# Nanobody mutations at the ATP synthase epsilon chain

A binder at this site must cover a largely nonpolar patch of strands and loops while accommodating the charged residues and helical surface beside it. The target is the ATP synthase epsilon chain from Chloroflexota, and the binder is a nanobody. All structures and binding outcomes are computed, and none has been tested experimentally.

Target sequence: MSFTLEIVTPERLTWSGEATALVLPTVDGEVGILPKHEPYVTVLGLGEGRITTKDGGVELLAIIGGFVQVRPDRVLVLAESADLAADLDLTAIEKAKAEAEQALAQVDQADPGAVATARAAMARALLHLNVAERRRRRG

Starting nanobody: QVQLQESGGGLVQPGGSLRLSCAASGSSIKFFASGWYRQAPGKQRELVAAIISLGTTIYADSVKGRFTISRDNAKNTVYLQMNSLKPEDTAVYYCTALINASGLHYWGQGTQVTVSS

The two are predicted to dock like this:
């Protein structure tokens, strides 16, 4: 038994296919979605997503914000950012982490928008690193 | 510290309308995913409407066709137009938004909407 899953960002369709389970980070904690789930909408947090595909495979992804709309046979994830672990480049992630560390060290603490932006870059880099490391250990 | 501020709540008769606003003050603020939750006494909070940065919207079934979410990017403001209000819409309405792709959703303090004759 499966459901149709689409994961969409402002820029692209990140993933589309049939899934038997989906785990997502939400503002209320981690939630699991199975086929024939009752209608449900909630806000996504920052964290790892996990797709169990129809053939039993597992796809990991980094999710940064958004919303999920669940219906019994269809799930739509509207993410502001969603990156598959398979598409992540460890060298690029470590560079982004170093740049985020530098930005945090130099940020004007009296500017809350600048602080939020610098912290977001670090949080994103750390999440990507964790997701990429998990995929490598499995594979 | 970035803060969201809601306005526009109040007392209204059934069938009436209200428009809620949610604004963040300051420069260099960009709204990404934004939405409105509500919580009635004794009930779990629920997301009633959401909009992402490209303008795609989603609505809870209970409000679809009656409520409209919109965003004014120049004013860093998200709106909820509520039409054909019913007593079951009575709740505290909270704004949430992902700001500057921070990974955290910011929350307002809530505004009371009461639909009663």
């Amino acid at each position: 038994m499966s459901f149709t899953l689409e994961i969409v960002t402002p820029e692209r369709l990140t993933w589309s296919g049939e899934a038997t389970a989906l785990v997502l980070p939400t503002v209320d904690g981690e939630v699991g979605i199975l086929p024939k789930h009752e209608p449900y909408v909630t806000v996504l947090g920052l964290g790892e997503g996990r797709i169990t595909t129809k053939d039993g495979g597992v796809e990991l992804l980094a999710i940064i914000g958004g919303f999920v709309q669940v219906r019994p046979d269809r799930v739509l994830v509207l993410a502001e950012s969603a990156d598959l672990a398979a598409d992540l480049d460890l060298t690029a992630i470590e560079k982004a982490k170093a740049e985020a560390e530098q930005a945090l060290a130099q940020v004007d603490q009296a500017d809350p928008g600048a602080v939020a932006t610098a912290r977001a870059a670090m949080a994103r880099a750390l999440l990507h690193l964790n997701v990429a490391e998990r995929r490598r250990r499995r594979g | 510290q970035v803060q969201l501020q809601e306005s526009g709540g109040g007392l209204v008769q059934p069938g009436g309308s209200l428009r809620l606003s949610c604004a963040a003050s300051g420069s260099s603020i960009k709204f990404f995913a934004s939405g409105w939750y509500r919580q009635a006494p004794g009930k779990q909070r629920e997301l009633v409407a959401a909009i992402i940065s490209l303008g795609t919207t989603i609505y809870a079934d209970s409000v679809k066709g009656r409520f409209t979410i919109s965003r004014d990017n120049a004013k860093n403001t998200v709106y909820l137009q509520m039409n054909s209000l019913k007593p079951e819409d009575t709740a505290v309405y909270y704004c949430t938004a992902l700001i500057n792709a921070s990974g955290l959703h910011y929350w307002g303090q809530g505004t009371q909407v009461t639909v009663s004759s």

Numbering is sequential along each chain, rather than by an antibody scheme. Mutations are always in the binder, and the baseline is the best design so far.

## Variant 1

For F to Y at position 32, I to Q at 58 and N to D at 100, predicted binding is much lower. No reliable pose emerges. In the baseline, F32 rests on target E80, I58 covers target F67, Q69 and L78, and N100 grazes a target helix. A polar glutamine may suit the nonpolar patch poorly.

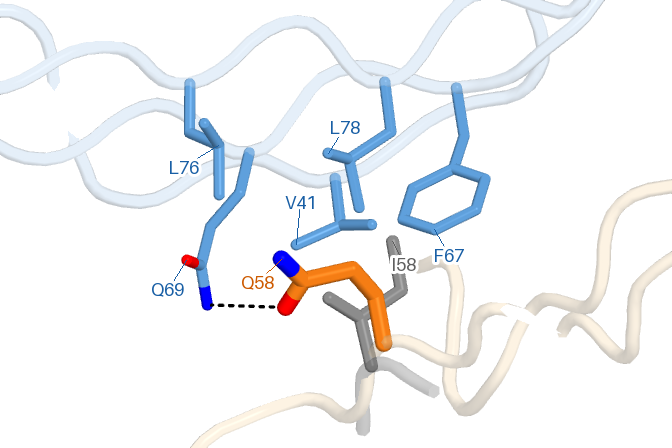
I to Q at position 58 near target F67, Q69 and L78, with the old side chain gray, the new one orange and the target blue. Each close-up shows one of several predicted models, with close polar atoms joined by dashes; some don't hold up in repeat predictions, and the text doesn't count them.

## Variant 2

In a word, the prediction for S to E at position 53, Y to E at 59 and S to R at 102 is worse, and markedly so. The pose is uncertain. Y59 and S102 are peripheral, but S53 hydrogen-bonds to target E80, which a glutamate would plausibly repel.

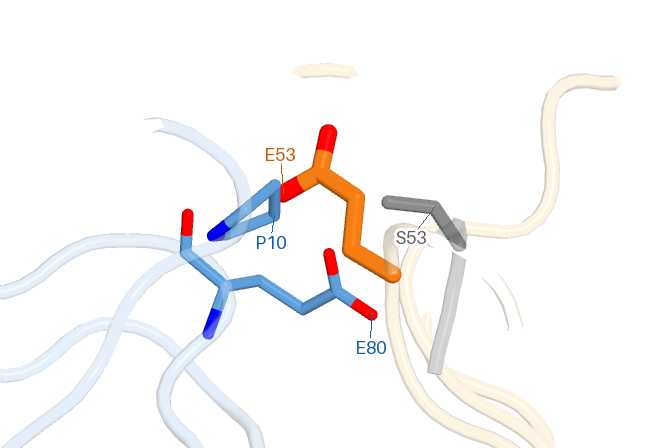
S to E at position 53, overlaid on the baseline pose near target P10 and E80.

## Variant 3

With I to V at position 29 and N to V at 100, the binder is expected to underperform the baseline. I29 has no stable target contact, and N100 only brushes target G113, T117 and A120. These contacts do not explain the decline, and the variant cannot be placed confidently.

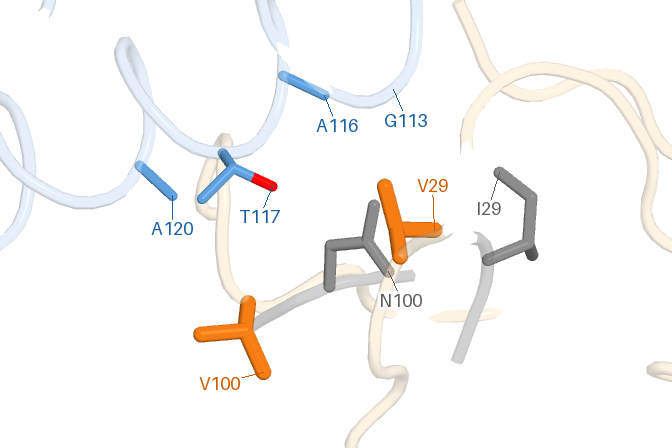
N to V at position 100 and I to V at 29, overlaid on the baseline pose near target G113, A116, T117 and A120.

## Variant 4

The pair F to Y at position 32 and L to S at 54 is predicted to outperform the baseline. Y32 still lies against target E80, and S54 against target P10. Both add hydroxyls that may suit a partly exposed edge, although the unchanged contacts leave the gain unexplained. Both mutations are carried forward.

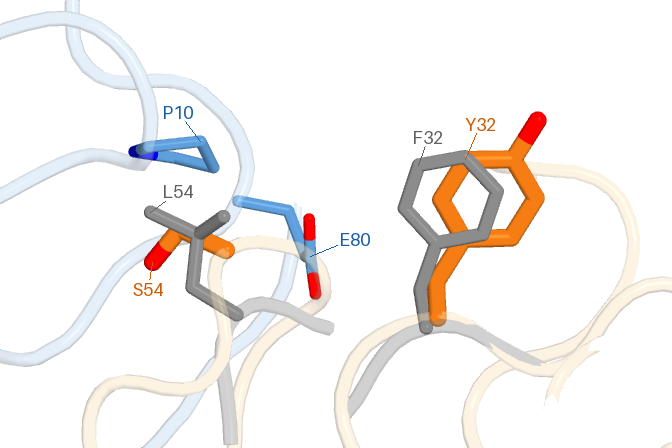
L to S at position 54 and F to Y at 32, with target P10 and E80.

## Variant 5

For S to T at position 34, I to L at 52 and I to L at 58, modeled binding is lower. No dependable pose results. S34 only skims target F67, whereas I52 contacts target P10, L78 and E80, and I58 covers target F67, Q69 and L78. Leucine preserves hydrophobicity, so altered branching may be the difficulty.

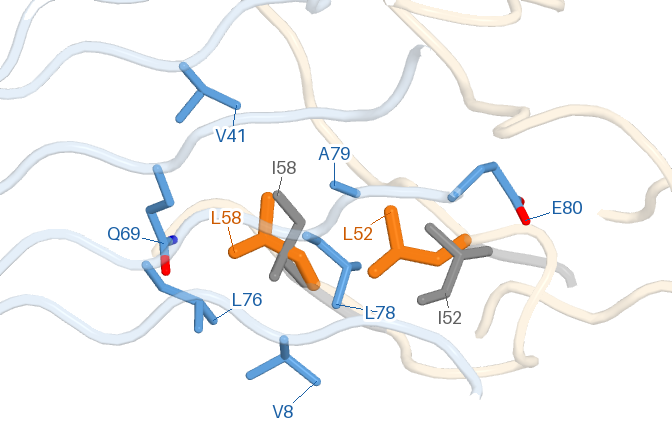
I to L at positions 52 and 58, overlaid on the baseline pose near target Q69, L78 and E80.

## Variant 6

The prediction for K to R at position 30, S to D at 34 and N to V at 100 is better, by a wide margin. D34 now meets target V43 and V100 sits on target A120, a reasonable nonpolar pairing, while R30 has no steady partner.

The pose shifts, bringing binder L98, A101 and W107 against target G45, R119 and V27, respectively. Binder A33 loses its backbone hydrogen bond to target E80, and binder D61 its salt bridge to target R71. The broader packing may outweigh these losses, but no single mutation can be credited. All three enter the baseline.

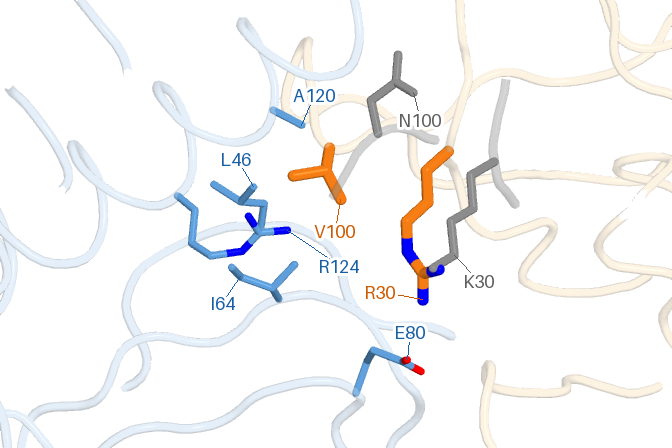
N to V at position 100 and K to R at 30, with the old binder overlaid on the new pose near target E80, A120 and R124.

## Variant 7

With I to M at position 52, I to G at 58 and H to S at 105, the binder is expected to fall far below the baseline. Its placement is unresolved. I52 and I58 flank target F67, while H105 contacts target V27 and V43 and hydrogen-bonds to the target L44 backbone. Glycine and serine probably remove too much contact surface.

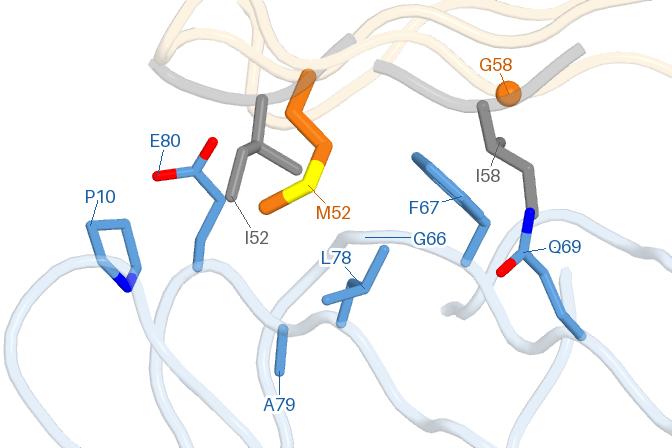
I to M at position 52 and I to G at 58, with target P10, F67, Q69 and L78.

## Variant 8

The single mutation A to E at position 101, in CDR3, is predicted to underperform the baseline severely. A101 lies against target R119, but glutamate settles on target A116 without forming a salt bridge to the arginine. Binder S53 loses its backbone hydrogen bond to target E80. An uncompensated charge may be costly, despite added packing elsewhere and the restored salt bridge from binder D61 to target R71.

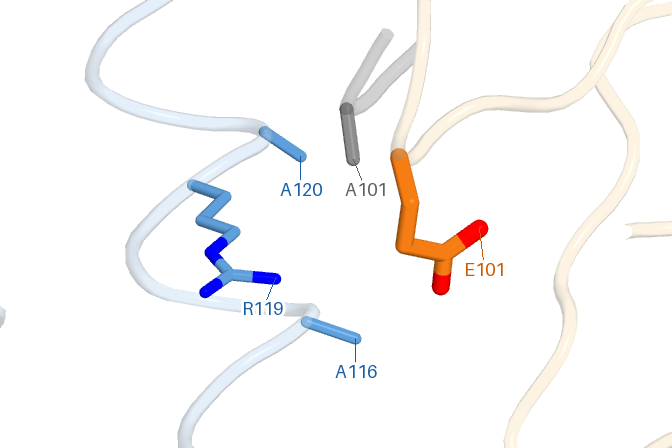
A to E at position 101, with target A116, R119 and A120.

## Variant 9

For I to V at position 29 and Y to S at 32, computed binding is much lower. No convincing pose is found. In this baseline I29 touches target G113 and Y32 lies on target E80. Both replacements are smaller and may fail to reach these partners.

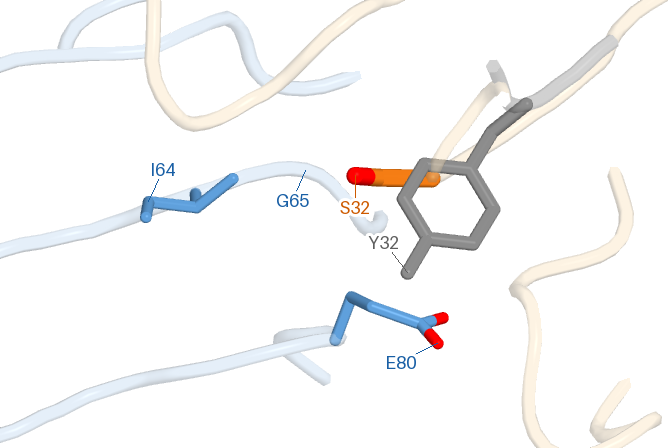
Y to S at position 32, overlaid on the baseline pose near target I64, G65 and E80.

## Variant 10

The forecast for I to L at position 29 and G to I at 103 is far worse. The pose is again uncertain. Leucine reshapes the side chain facing target G113, while isoleucine adds bulk where G103 just reaches target L46. Either poor fit or restricted CDR3 flexibility could be responsible.

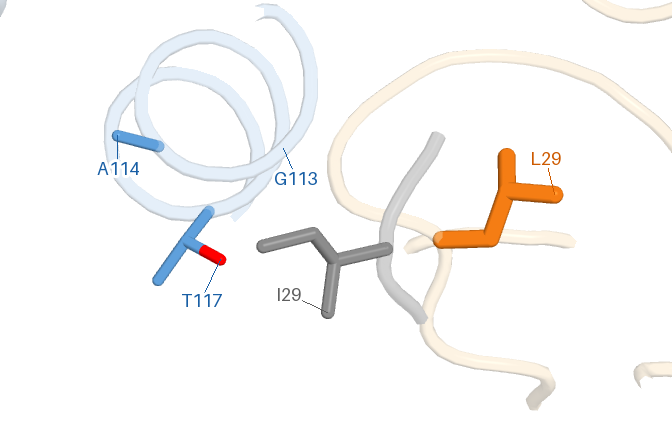
I to L at position 29, overlaid on the baseline pose near target G113, A114 and T117.

## Variant 11

With Y to R at position 32 and I to R at 52, the binder is expected to trail the baseline badly. The model gives no trustworthy pose. Arginine could in principle pair with target E80, which Y32 contacts. However, I52 sits among target P10, G66, F67 and L78, where burying a charge is probably unfavorable.

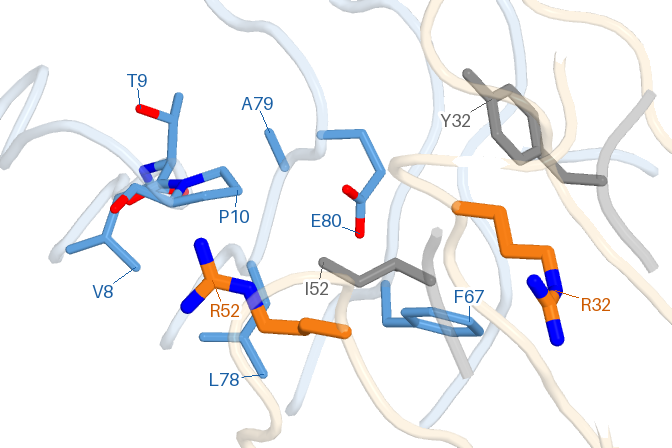
I to R at position 52 and Y to R at 32, with target P10, F67, L78 and E80.

## Variant 12

Taken alone, I to V at position 29 is predicted to stand far below the baseline. The shorter side chain loses target G113. Binder S54 leaves target P10, and binder S53 loses its backbone bond to target E80, although CDR1 gains contacts with target I64, P112 and T117. One methyl group may thus influence how both loops sit, and this mutation could also account for much of the decline in variant 9.

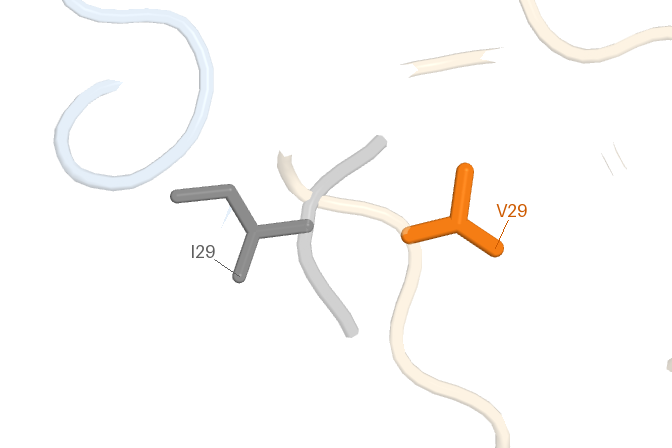
I to V at position 29, with the old binder overlaid on the new pose and no target residue close enough to draw.

## Variant 13

For Y to F at position 32 and L to M at 98, predicted binding is much lower. The pose shifts, and F32 extends from target E80 onto G65, G66 and A79. M98 exchanges target G45 and I64 for V43, G65 and G66. Other binder residues gain packing on target F67 and L78, but binder I52 leaves target G66 and F67, and binder Y37 loses its hydrogen bond to target T42. These losses may outweigh the new packing.

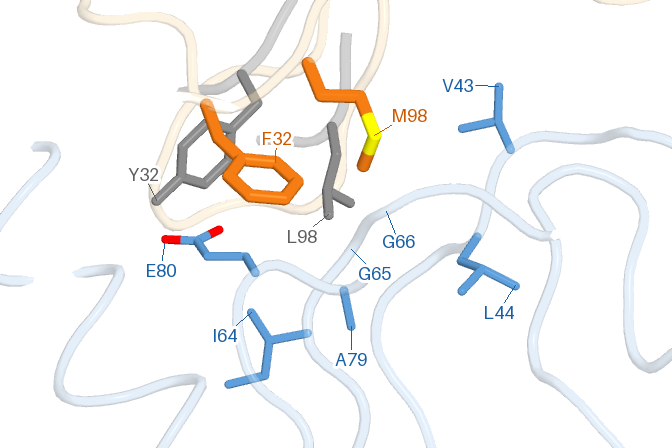
L to M at position 98 and Y to F at 32, with target V43, I64, G65, G66 and E80.

## Variant 14

In a word, the prediction for A to T at position 33 is better. This CDR1 alanine has no persistent target contact in the baseline. Threonine packs against target V43 and hydrogen-bonds to the target G66 backbone, so its methyl and hydroxyl groups appear to suit this mixed surface. Binder Y32 and L47 also gain target I64 and T42, respectively. The mutation is retained.

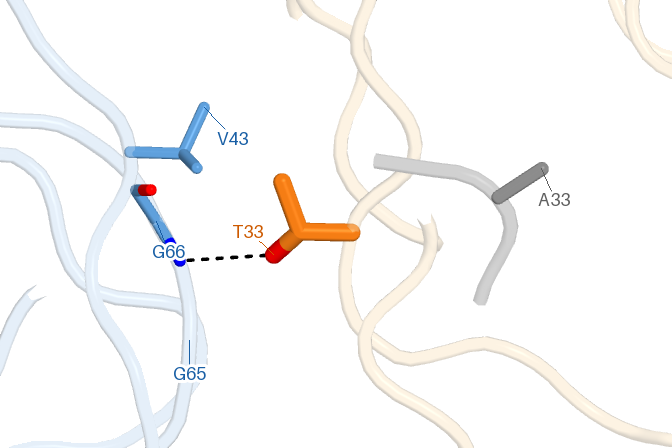
A to T at position 33, with the old binder overlaid on the new pose near target V43, G65 and G66.

## Variant 15

With I to M at position 52 and T to N at 56, the binder is expected to outbind the baseline. M52 keeps target P10, G66 and F67 and adds L78, A79 and E80. N56 remains on target L78, and binder I58 gains target V41. Methionine's flexible reach is a plausible cause, though it is not isolated here, and its companion mutations may explain variant 7. Both changes are carried forward.

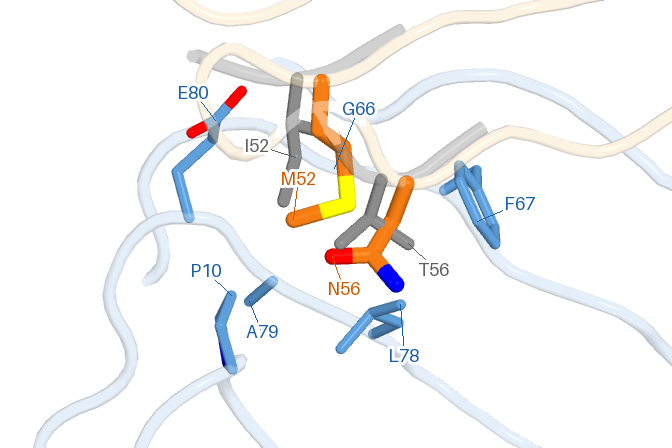
I to M at position 52 and T to N at 56, with target P10, F67, L78 and E80.

## Variant 16

The mutation H to D at position 105 is predicted to underperform the baseline. Aspartate keeps target V27 but loses the contact with target G45 and the hydrogen bond to the target L44 backbone. Unlike histidine, it cannot normally donate a side-chain hydrogen bond. New CDR1 packing on the target helix apparently fails to compensate.

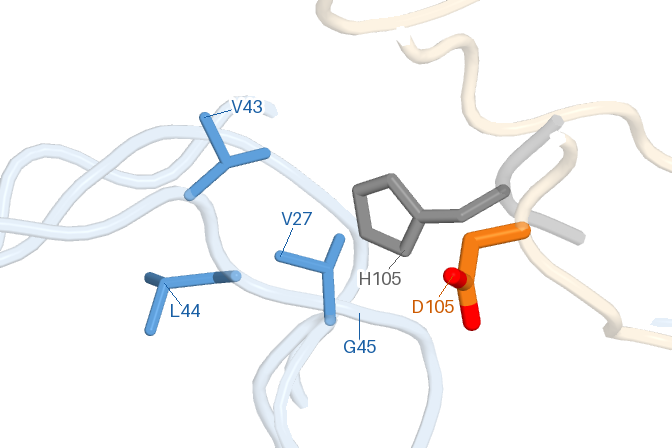
H to D at position 105, with target V27, V43, L44 and G45.

## Final design and site preferences

Variant 15 is the best design overall, with a confidently modeled interface and much stronger predicted binding than the starting nanobody. It carries R30, Y32, T33, D34, M52, S54, N56 and V100.

Final sequence: QVQLQESGGGLVQPGGSLRLSCAASGSSIRFYTDGWYRQAPGKQRELVAAIMSSGNTIYADSVKGRFTISRDNAKNTVYLQMNSLKPEDTAVYYCTALIVASGLHYWGQGTQVTVSS

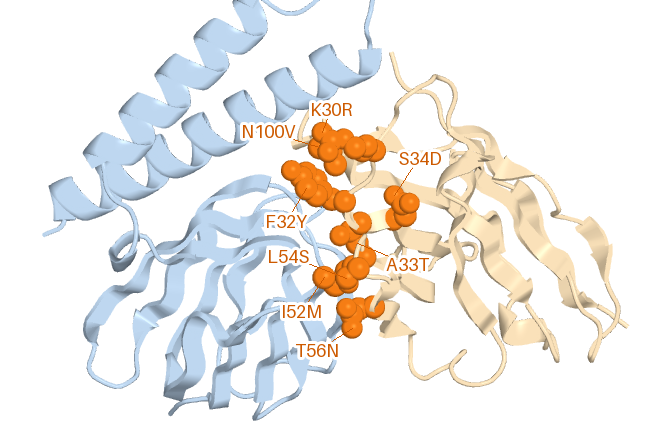
The final complex, with the target pale blue, the binder pale orange and side chains that differ from the start as orange spheres.

The predictions favor nonpolar side chains over target V41, F67 and L78, supplied by binder L47, M52 and I58. Around these they favor well-placed hydrogen bonds: binder T33 to target G66 and E80, S53 to target E80, Y37 to target T42 and V43, and H105 to target L44. They also support an aromatic residue at binder position 32, isoleucine at 29 and a small, neutral residue at 101.

Single mutations argue against shortening binder I29 or placing acids at 101 and 105. Combined mutations argue more tentatively against a charge at 52, an acid at 53, and replacing the isoleucine at 58.